# Designing a minibinder against TsaE

TsaE is a bacterial protein that helps make threonylcarbamoyladenosine, a modified nucleoside in tRNA. The site considered here is a largely helical surface where hydrophobic side chains lie among charged ones.

Target sequence: MTTGALPTVWHVTTHDPDETRALGARLGVLAPASTVVLLRGDLGAGKTVVAQGVGRGLGVAGIVNSPTFVLVNEHLGGRLPLLHADLYRLDRVDEIAELVLDEVAAEGVLLVEWPERSREPIAEDVLEVVITPGAAPEERVLRWEARGAQSQALLAALRDPDGHDDSDGADTRARSD

Starting binder, 63 residues in three helices: GPEEVVEKIIDYFRRRGLSEERLEKLREKLLNLVERFRKEGLSDDEIEELFDEVYRQLERLGR

Backbone model:
């Protein structure tokens, strides 16, 4: 079967902000240069908590806080630069911002909160997450969706080791041949 | 006018080391957006203010 029929969506539940941040950190460790992550959810859903995690996974200095239009340079040997944008305000500012963010982000990771405010696609290859409340107060459901080959590979890596189908049934540690 | 702010944005990225080739491509994209905003009915003052906001945010990042 063609790879185009493979699932590109992943649902995961986190039980508190630390788990959400940890998932973001895994994403930050895995993300290659030119990664674009779209963070959707209502105010207070956890978009910034995911962004904080990604920053930690990349090793950037400081804390990613309530962004305005914020570009976060890498610090202290972060693996890649982190660019964090919040498009909540002014729709037309968002259109300008996406043009300049793309130029800064080409060598790093771009995180965009409120991407639905953009009138044009921010990038063709994107990883999107929609964060909604779960059953308990601090619980969150994160629905990940990947568009494009780089983002699909990234999503597959993010959900591994639990989701895979490539091994010949052997334990990965005991692989021979 | 808006074109002057576009040049301030270009100068920001020139100071950060973007090649002249990439700067020209960025300039074209930004100027095309200025023209699109004009066609959508925004005044040059309104467009300038939008671009100035982006420029101000870029400057804060660079400090």
């Amino acid at each position: 079967m063609t790879t185009g029929a493979l699932p590109t969506v992943w649902h995961v539940t986190t039980h508190d902000p630390d788990e959400t941040r940890a998932l973001g950190a895994r994403l930050g460790v895995l993300a290659p240069a030119s990664t674009v992550v779209l963070l959707r959810g209502d105010l207070g859903a956890g978009k910034t908590v995911v962004a904080q995690g990604v920053g930690r996974g990349l090793g950037v200095a400081g804390i990613v806080n309530s962004p305005t239009f914020v570009l976060v340079n890498e610090h202290l040997g972060g693996r890649l630069p982190l660019l964090h944008a919040d498009l909540y305000r002014l729709d037309r500012v968002d259109e300008i911002a996406e043009l300049v963010l793309d130029e800064v982000a080409a060598e790093g990771v771009l995180l965009v909160e409120w991407p639905e405010r953009s009138r044009e696609p921010i990038a063709e290859d994107v990883l999107e997450v929609v964060i909604t409340p779960g059953a308990a107060p601090e619980e969150r459901v994160l629905r990940w969706e990947a568009r494009g080959a780089q983002s699909q590979a990234l999503l597959a890596a993010l959900r591994d080791p639990d989701g895979h189908d490539d091994s010949d049934g052997a334990d990965t540690r005991a692989r021979s041949d | 006018g808006p074109e002057e702010v576009v040049e301030k944005i270009i100068d920001y990225f020139r100071r950060r080391g973007l090649s002249e080739e990439r700067l020209e491509k960025l300039r074209e994209k930004l100027l095309n957006l200025v023209e699109r905003f004009r066609k959508e009915g925004l005044s040059d003052d309104e467009i300038e203010e939008l671009f100035d906001e982006v420029y101000r945010q870029l400057e804060r990042l660079g400090r």

At the start, binder F13, L30, L33, F37, F51 and V54 cover a hydrophobic patch formed by target V93, I96, L99, V100 and V104. Around it, binder R22, R36 and E40 form salt bridges with target E103, E95 and R92, respectively.

All structures and outcomes here come from computer prediction, not from laboratory measurement. Each variant is built on the incumbent, the best design so far, and compared with it. Substitutions always refer to the binder.

## F13I/E40Y

Should F13I/E40Y be considered a gain-of-binding variant? No, it is predicted to lose binding. In the incumbent, F13 on helix 1 rests against target V100 and V104, while E40 on helix 2 pairs with target R92. Isoleucine has less reach than phenylalanine, and tyrosine lacks glutamate's charge, so either could be costly. The variant cannot be placed reliably on the target, and the starting design stays.

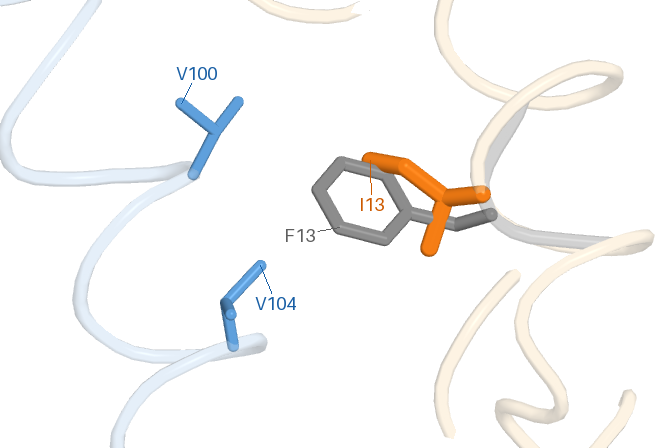
F13I, laid onto the earlier pose near target V100 and V104, with the old side chain in gray, the new one in orange and target residues in blue. These views use one predicted model apiece and draw its polar contacts as dashes; the description keeps to bonds found in a majority of the models.

## L33W

Is L33W positive, negative or null for predicted affinity? Null, most likely. L33, on helix 2, touches target E95, I96 and L99. Tryptophan gives up I96 but reaches target R119 and E120, hydrogen bonding to the latter. Binder K29 and L61 also gain contacts, while binder R36 loses its salt bridge to target E95. Gains and losses may cancel, and L33 is kept.

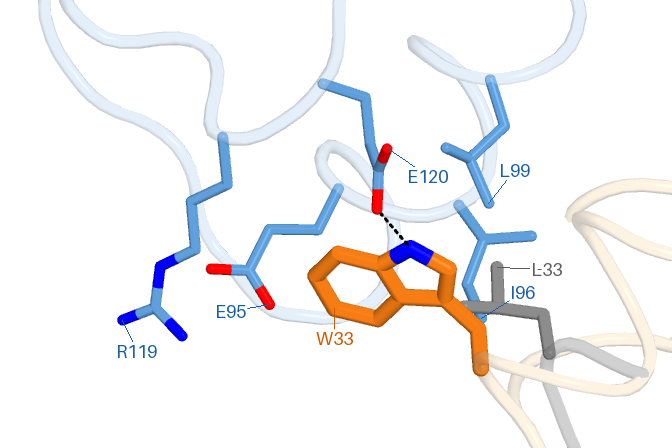
L33W with target E95, I96, L99, R119 and E120.

## R36S/F37D

Does R36S/F37D help or hurt? It hurts predicted binding. On helix 2, R36 pairs with target E95, though it also lies near the like-charged target R119, and F37 lies against target R92, E95 and I96. Serine cannot form a salt bridge, and aspartate brings a negative charge where a ring met I96. Either may explain why no dependable binding arrangement emerges. Neither substitution is kept.

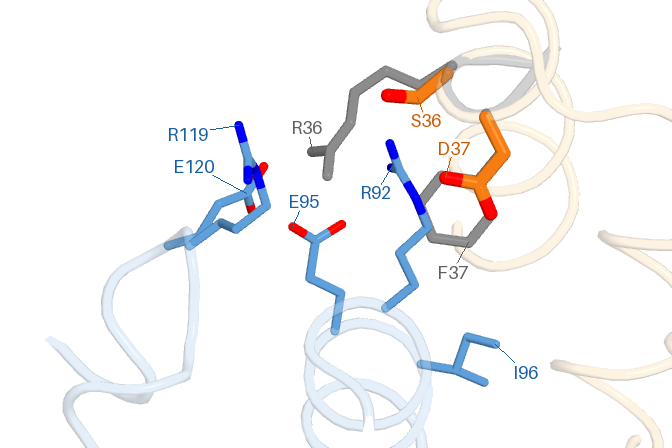
R36S/F37D, laid onto the earlier pose near target R92, E95 and I96.

## L42M

Does the L42M variant outperform the incumbent at binding? No, they are predicted to perform alike. L42, in the loop between helices 2 and 3, leans on target R92, whereas methionine only grazes it. Close packing here seems to matter little, and leucine stays.

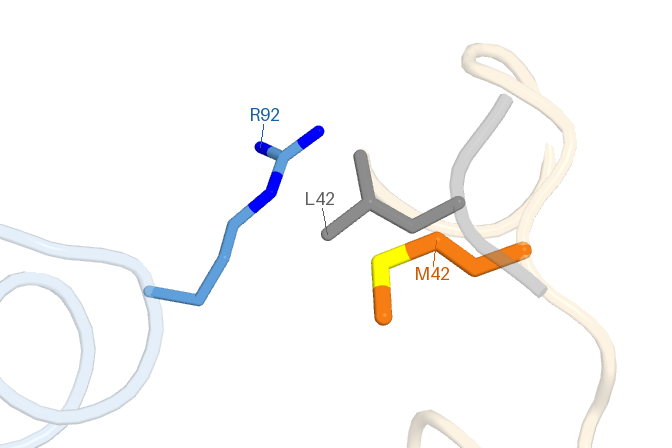
L42M beside target R92.

## R22H

What is the binding outcome of R22H? A predicted reduction. R22, on helix 2, forms a salt bridge with target E103. Histidine is shorter and mostly uncharged at neutral pH, and the variant's position on the target becomes uncertain. This suggests that the site needs arginine's reach, its charge or both. R22 remains.

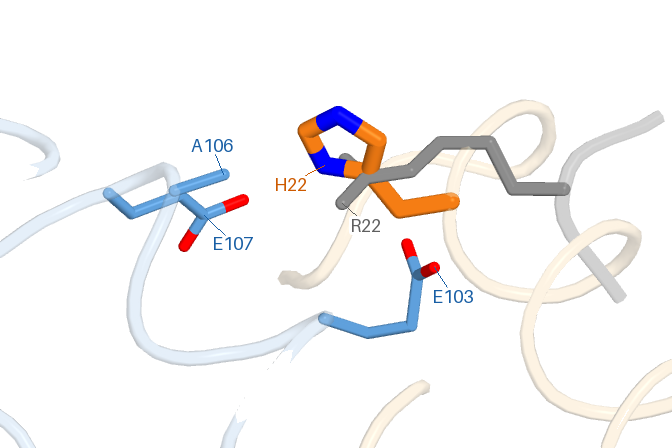
R22H near target E103, A106 and E107.

## G62K/R63M

Would G62K/R63M strengthen how the binder grips the target? Yes, the predicted grip is much stronger. Neither G62 nor R63, in the C-terminal tail, has a steady contact with the target. After the change, both positions make backbone hydrogen bonds with target E74, on a strand. K62 also rests on target L76, and M63 settles against target E74, P81, L83 and E107. On helix 3, binder Q57 gains packing with target V70 and a hydrogen bond to the backbone of target L71.

A loose tail appears to have become an anchor, with methionine's flexible, nonpolar side chain suiting the proline and leucine it meets. This variant becomes the incumbent.

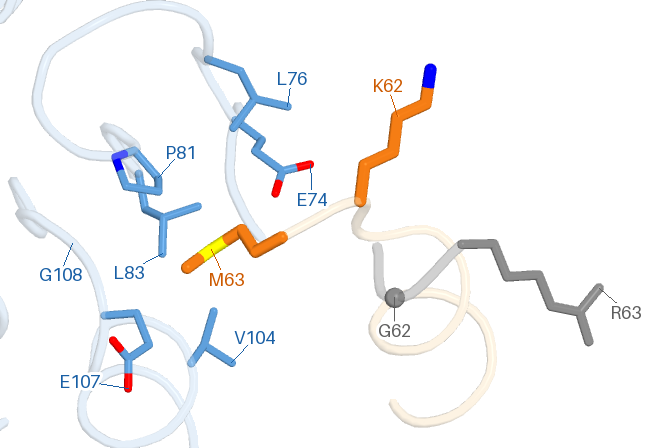
G62K/R63M near target E74, L76, P81, L83 and E107, with the old binder laid onto the new pose.

## L18T/L50P

Is L18T/L50P a gain-of-binding variant? Yes, it is predicted to gain binding. In the loop after helix 1, L18 only rests against target E103, whereas threonine's hydroxyl hydrogen bonds to it. On helix 3, L50 touches target R92, and proline extends that contact to target V93 and I96. Binder R36 also no longer lies close to the like-charged target R92.

Proline usually disrupts helices, so this fit should not be assumed elsewhere. The credit cannot be divided between the substitutions, and both enter the new incumbent.

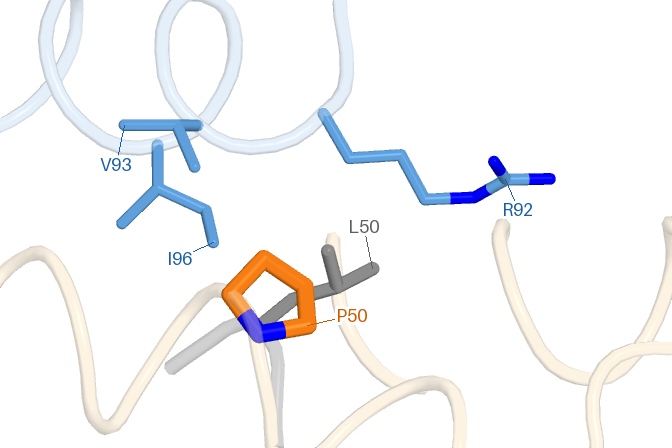
L50P with target R92, V93 and I96.

## M63Q

Does M63Q rate as positive, negative or null for affinity? Strongly negative, by prediction. Glutamine holds none of methionine's contacts with target E74, P81, L83 and E107, including the backbone hydrogen bond. Binder K62 also leaves target L76, although binder L26 gains contact with target V100. The two side chains are similar in length, so nonpolar character is probably what seats the tail. M63 stays.

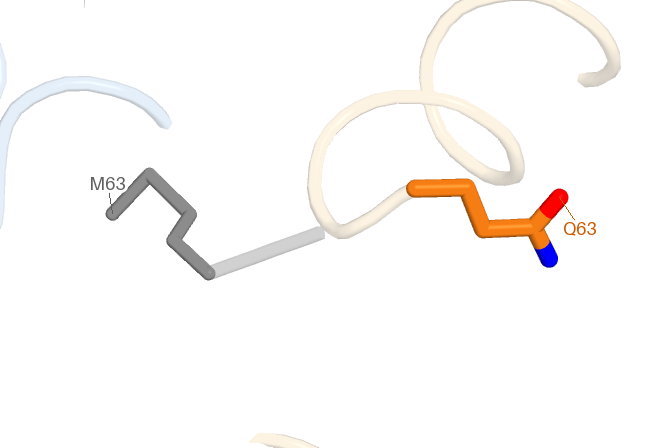
M63Q, with the old binder laid onto the new pose and no target residue close enough to draw.

## K62F

Does K62F help or hurt? It is expected to hurt binding. Lysine touches target L76 and makes a backbone hydrogen bond with target E74. Phenylalanine instead lies on target P81 and L83, which M63 contacts in the incumbent, and M63 loses both its packing and its hydrogen bond with E74. Despite new contacts from binder Q57 and L61, the ring seems to pull the tail out of register. K62 is retained.

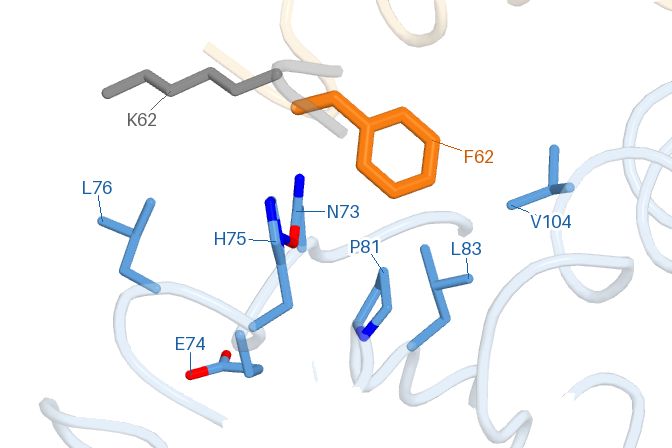
K62F among target E74, L76, P81 and L83.

## R16N/K62N

Does R16N/K62N bind better than the incumbent? No, it is predicted to underperform badly. R16, on helix 1, only brushes target E107, and N16 has no steady partner. N62 loses lysine's contacts with target E74 and L76, and binder L61 and M63 also let go of E74. Asparagine may be too short and polar to lie along L76, though a cost from R16N cannot be excluded. Both are discarded.

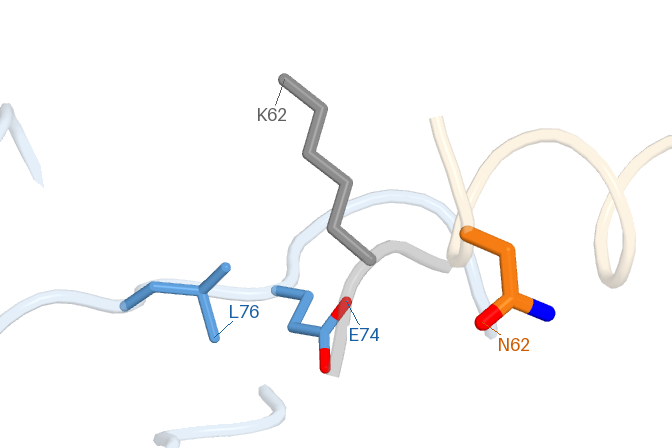
K62N near target E74 and L76.

## R16E/F37Y

What happens to binding with R16E/F37Y? A large predicted reduction. Where R16 brushes target E107, glutamate sets one negative charge near another. Y37 keeps the packing on target R92 and I96 and exchanges packing on target E95 for a hydrogen bond. Farther away, binder Q57 loses its contacts with target V70 and L71, and K62 its backbone hydrogen bond with target E74. Charge repulsion is a plausible cause, but tyrosine's role is not isolated. The incumbent stands.

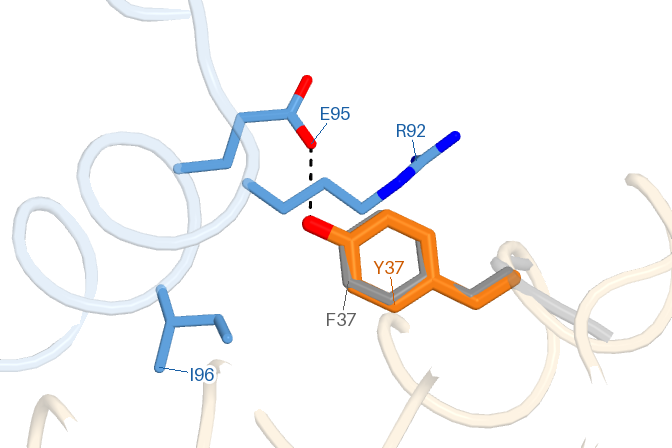
F37Y with target R92, E95 and I96.

## L30F/P50A

Would L30F/P50A tighten the binder's hold? No, it weakens the predicted grip. On helix 2, L30 touches target L99, and phenylalanine spreads onto target I96 and V100 too. Alanine, however, only skims target R92, V93 and I96, where proline fits closely, and binder R36 again approaches the like-charged R92. The loss at position 50 may outweigh the added packing, or the ring may crowd the interface. Neither substitution goes forward.

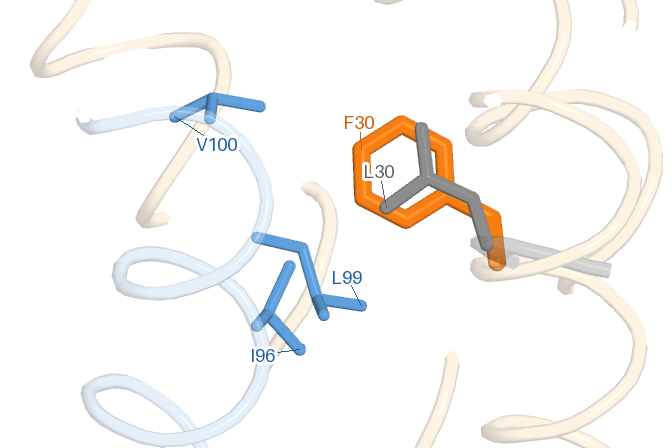
L30F with target I96, L99 and V100.

## L26V

Should L26V count as a gain-of-binding variant? No, the predicted effect is neutral. L26, on helix 2, makes only glancing contact with target L99, V100 and E103. Valine sits against E103, and binder L30 gains target V100, but binder T18 loses its hydrogen bond to E103. This looks like an even trade, and L26 stays.

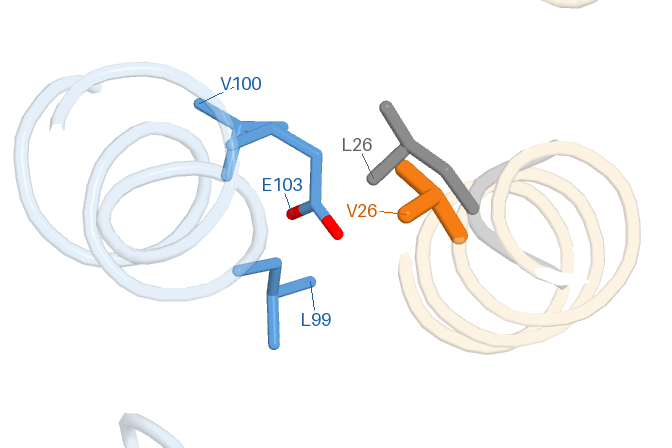
L26V near target L99, V100 and E103.

## L30K/M63V

Is L30K/M63V positive, negative or null for affinity? Most likely negative, with a large predicted loss. Lysine puts a charge where L30 meets the hydrophobic target L99. Valine is nonpolar but probably too short to span target E74, P81, L83 and E107 as methionine does. The variant yields no trustworthy complex, so these explanations rest on chemistry alone and cannot be separated. The incumbent is unchanged.

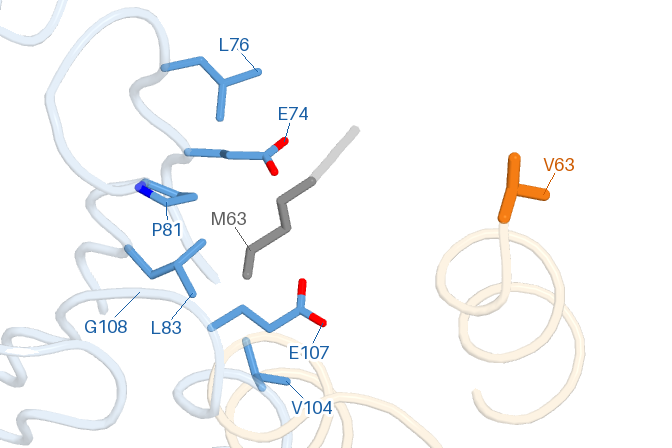
M63V, laid onto the earlier pose near target E74, P81, L83 and E107.

## K62S/M63Q

Does K62S/M63Q help or hurt? It hurts predicted binding considerably. Neither polar replacement keeps a steady contact, so the tail loses target E74, L76, P81, L83 and E107. Binder Q57 also slips off target V70. M63Q alone already causes a large predicted loss, so little can be concluded about serine. K62 and M63 remain.

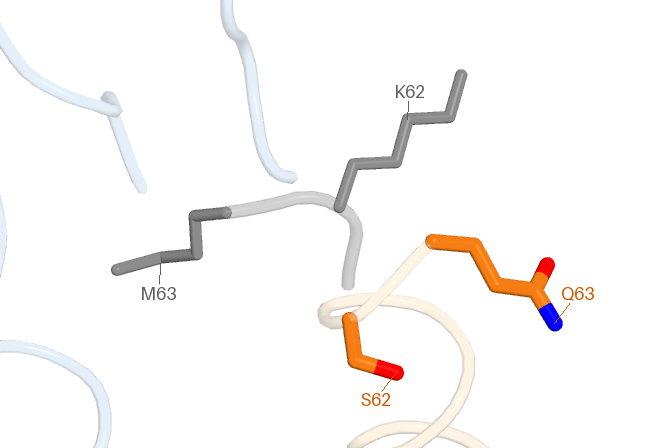
K62S/M63Q, with the old binder laid onto the new pose and no target residue near enough to show.

## R22G/R60M

Does R22G/R60M outperform the incumbent at binding? No, it is predicted to underperform. In the incumbent, R22 forms salt bridges with target D102 and E103. Glycine loses these and also tends to destabilize helices. Position 60, on helix 3, has no steady target contact as arginine or methionine. R22G is therefore the likelier cause, consistent with R22H. Both arginines stay.

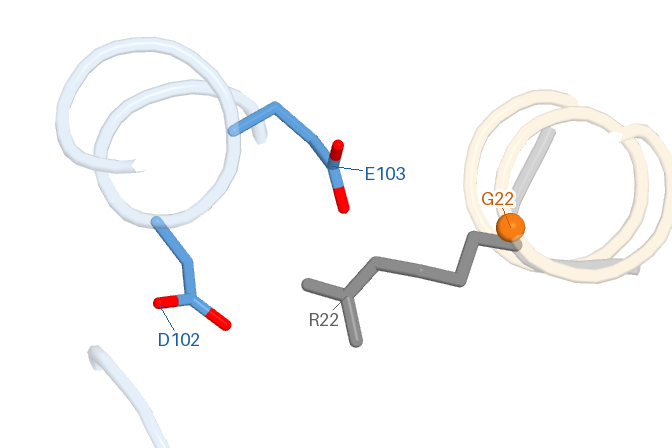
R22G near target D102 and E103.

## F37W

What is the binding outcome of F37W? A predicted improvement. Tryptophan keeps phenylalanine's packing on target R92, E95 and I96 and adds a hydrogen bond to E95. On helix 3, binder V54 gains target L71, while P50 loses target V93. The indole seems suited to this boundary between nonpolar and charged surface, offering both a broad ring and an NH donor. Y37 also hydrogen bonds to E95, but is seen only alongside R16E, so the two rings cannot be compared fairly. F37W is carried forward.

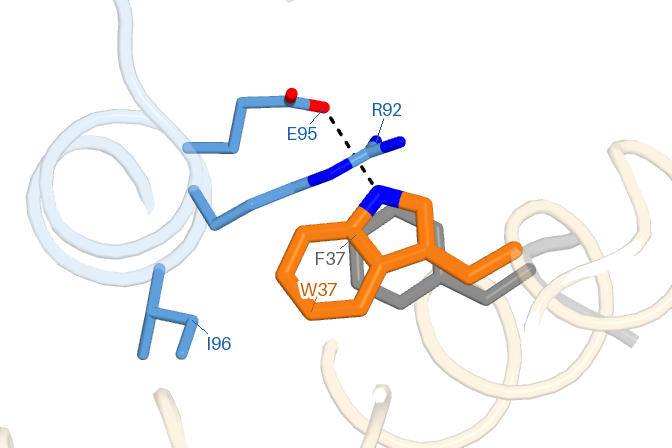
F37W with target R92, E95 and I96.

## The resulting design

The best design overall carries L18T/F37W/L50P/G62K/R63M. It is predicted to bind far better than the starting design, with a confidently modelled interface.

Final binder: GPEEVVEKIIDYFRRRGTSEERLEKLREKLLNLVERWRKEGLSDDEIEEPFDEVYRQLERLKM

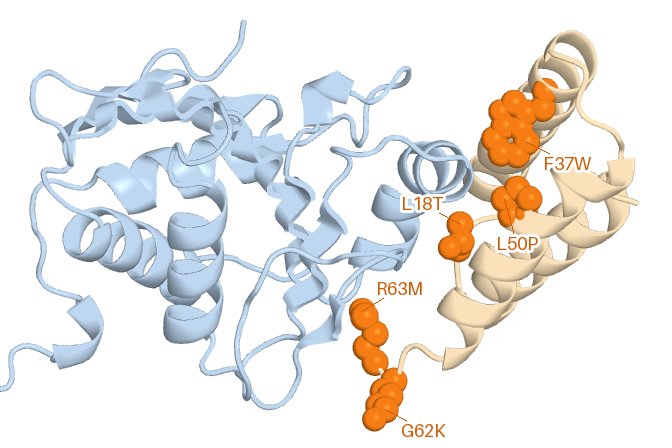
The whole final complex, with the target in pale blue, the binder in pale orange and side chains that differ from the start as orange spheres.

## What TsaE wants from a binder

The predictions favor a nonpolar core over target V93, I96, L99, V100 and V104, supplied by binder F13, L30, L33, W37, F51 and V54. Tryptophan at position 37 suits the core's edge, where it can also hydrogen bond to target E95. Added bulk is not enough in itself, as L33W shows.

At the rim, they favor complementary charge. The best evidence is for binder R22 facing target D102 and E103, while R36 with target E95 and E40 with target R92 are changed only in pairs of substitutions. T18 and P50 are favored together.

The largest predicted gain comes from the tail, where both residues make backbone hydrogen bonds with target E74. Position 63 favors a long nonpolar side chain, methionine, against target P81 and L83, and position 62 favors lysine lying along target L76. Binder Q57 extends the interface to target V70 and L71.

The predictions argue against glutamine at position 63, phenylalanine at 62 and loss of arginine at 22. Less certainly, since the evidence comes from paired substitutions, they discourage short side chains in the tail, charges in the hydrophobic core and an acidic residue near target E107.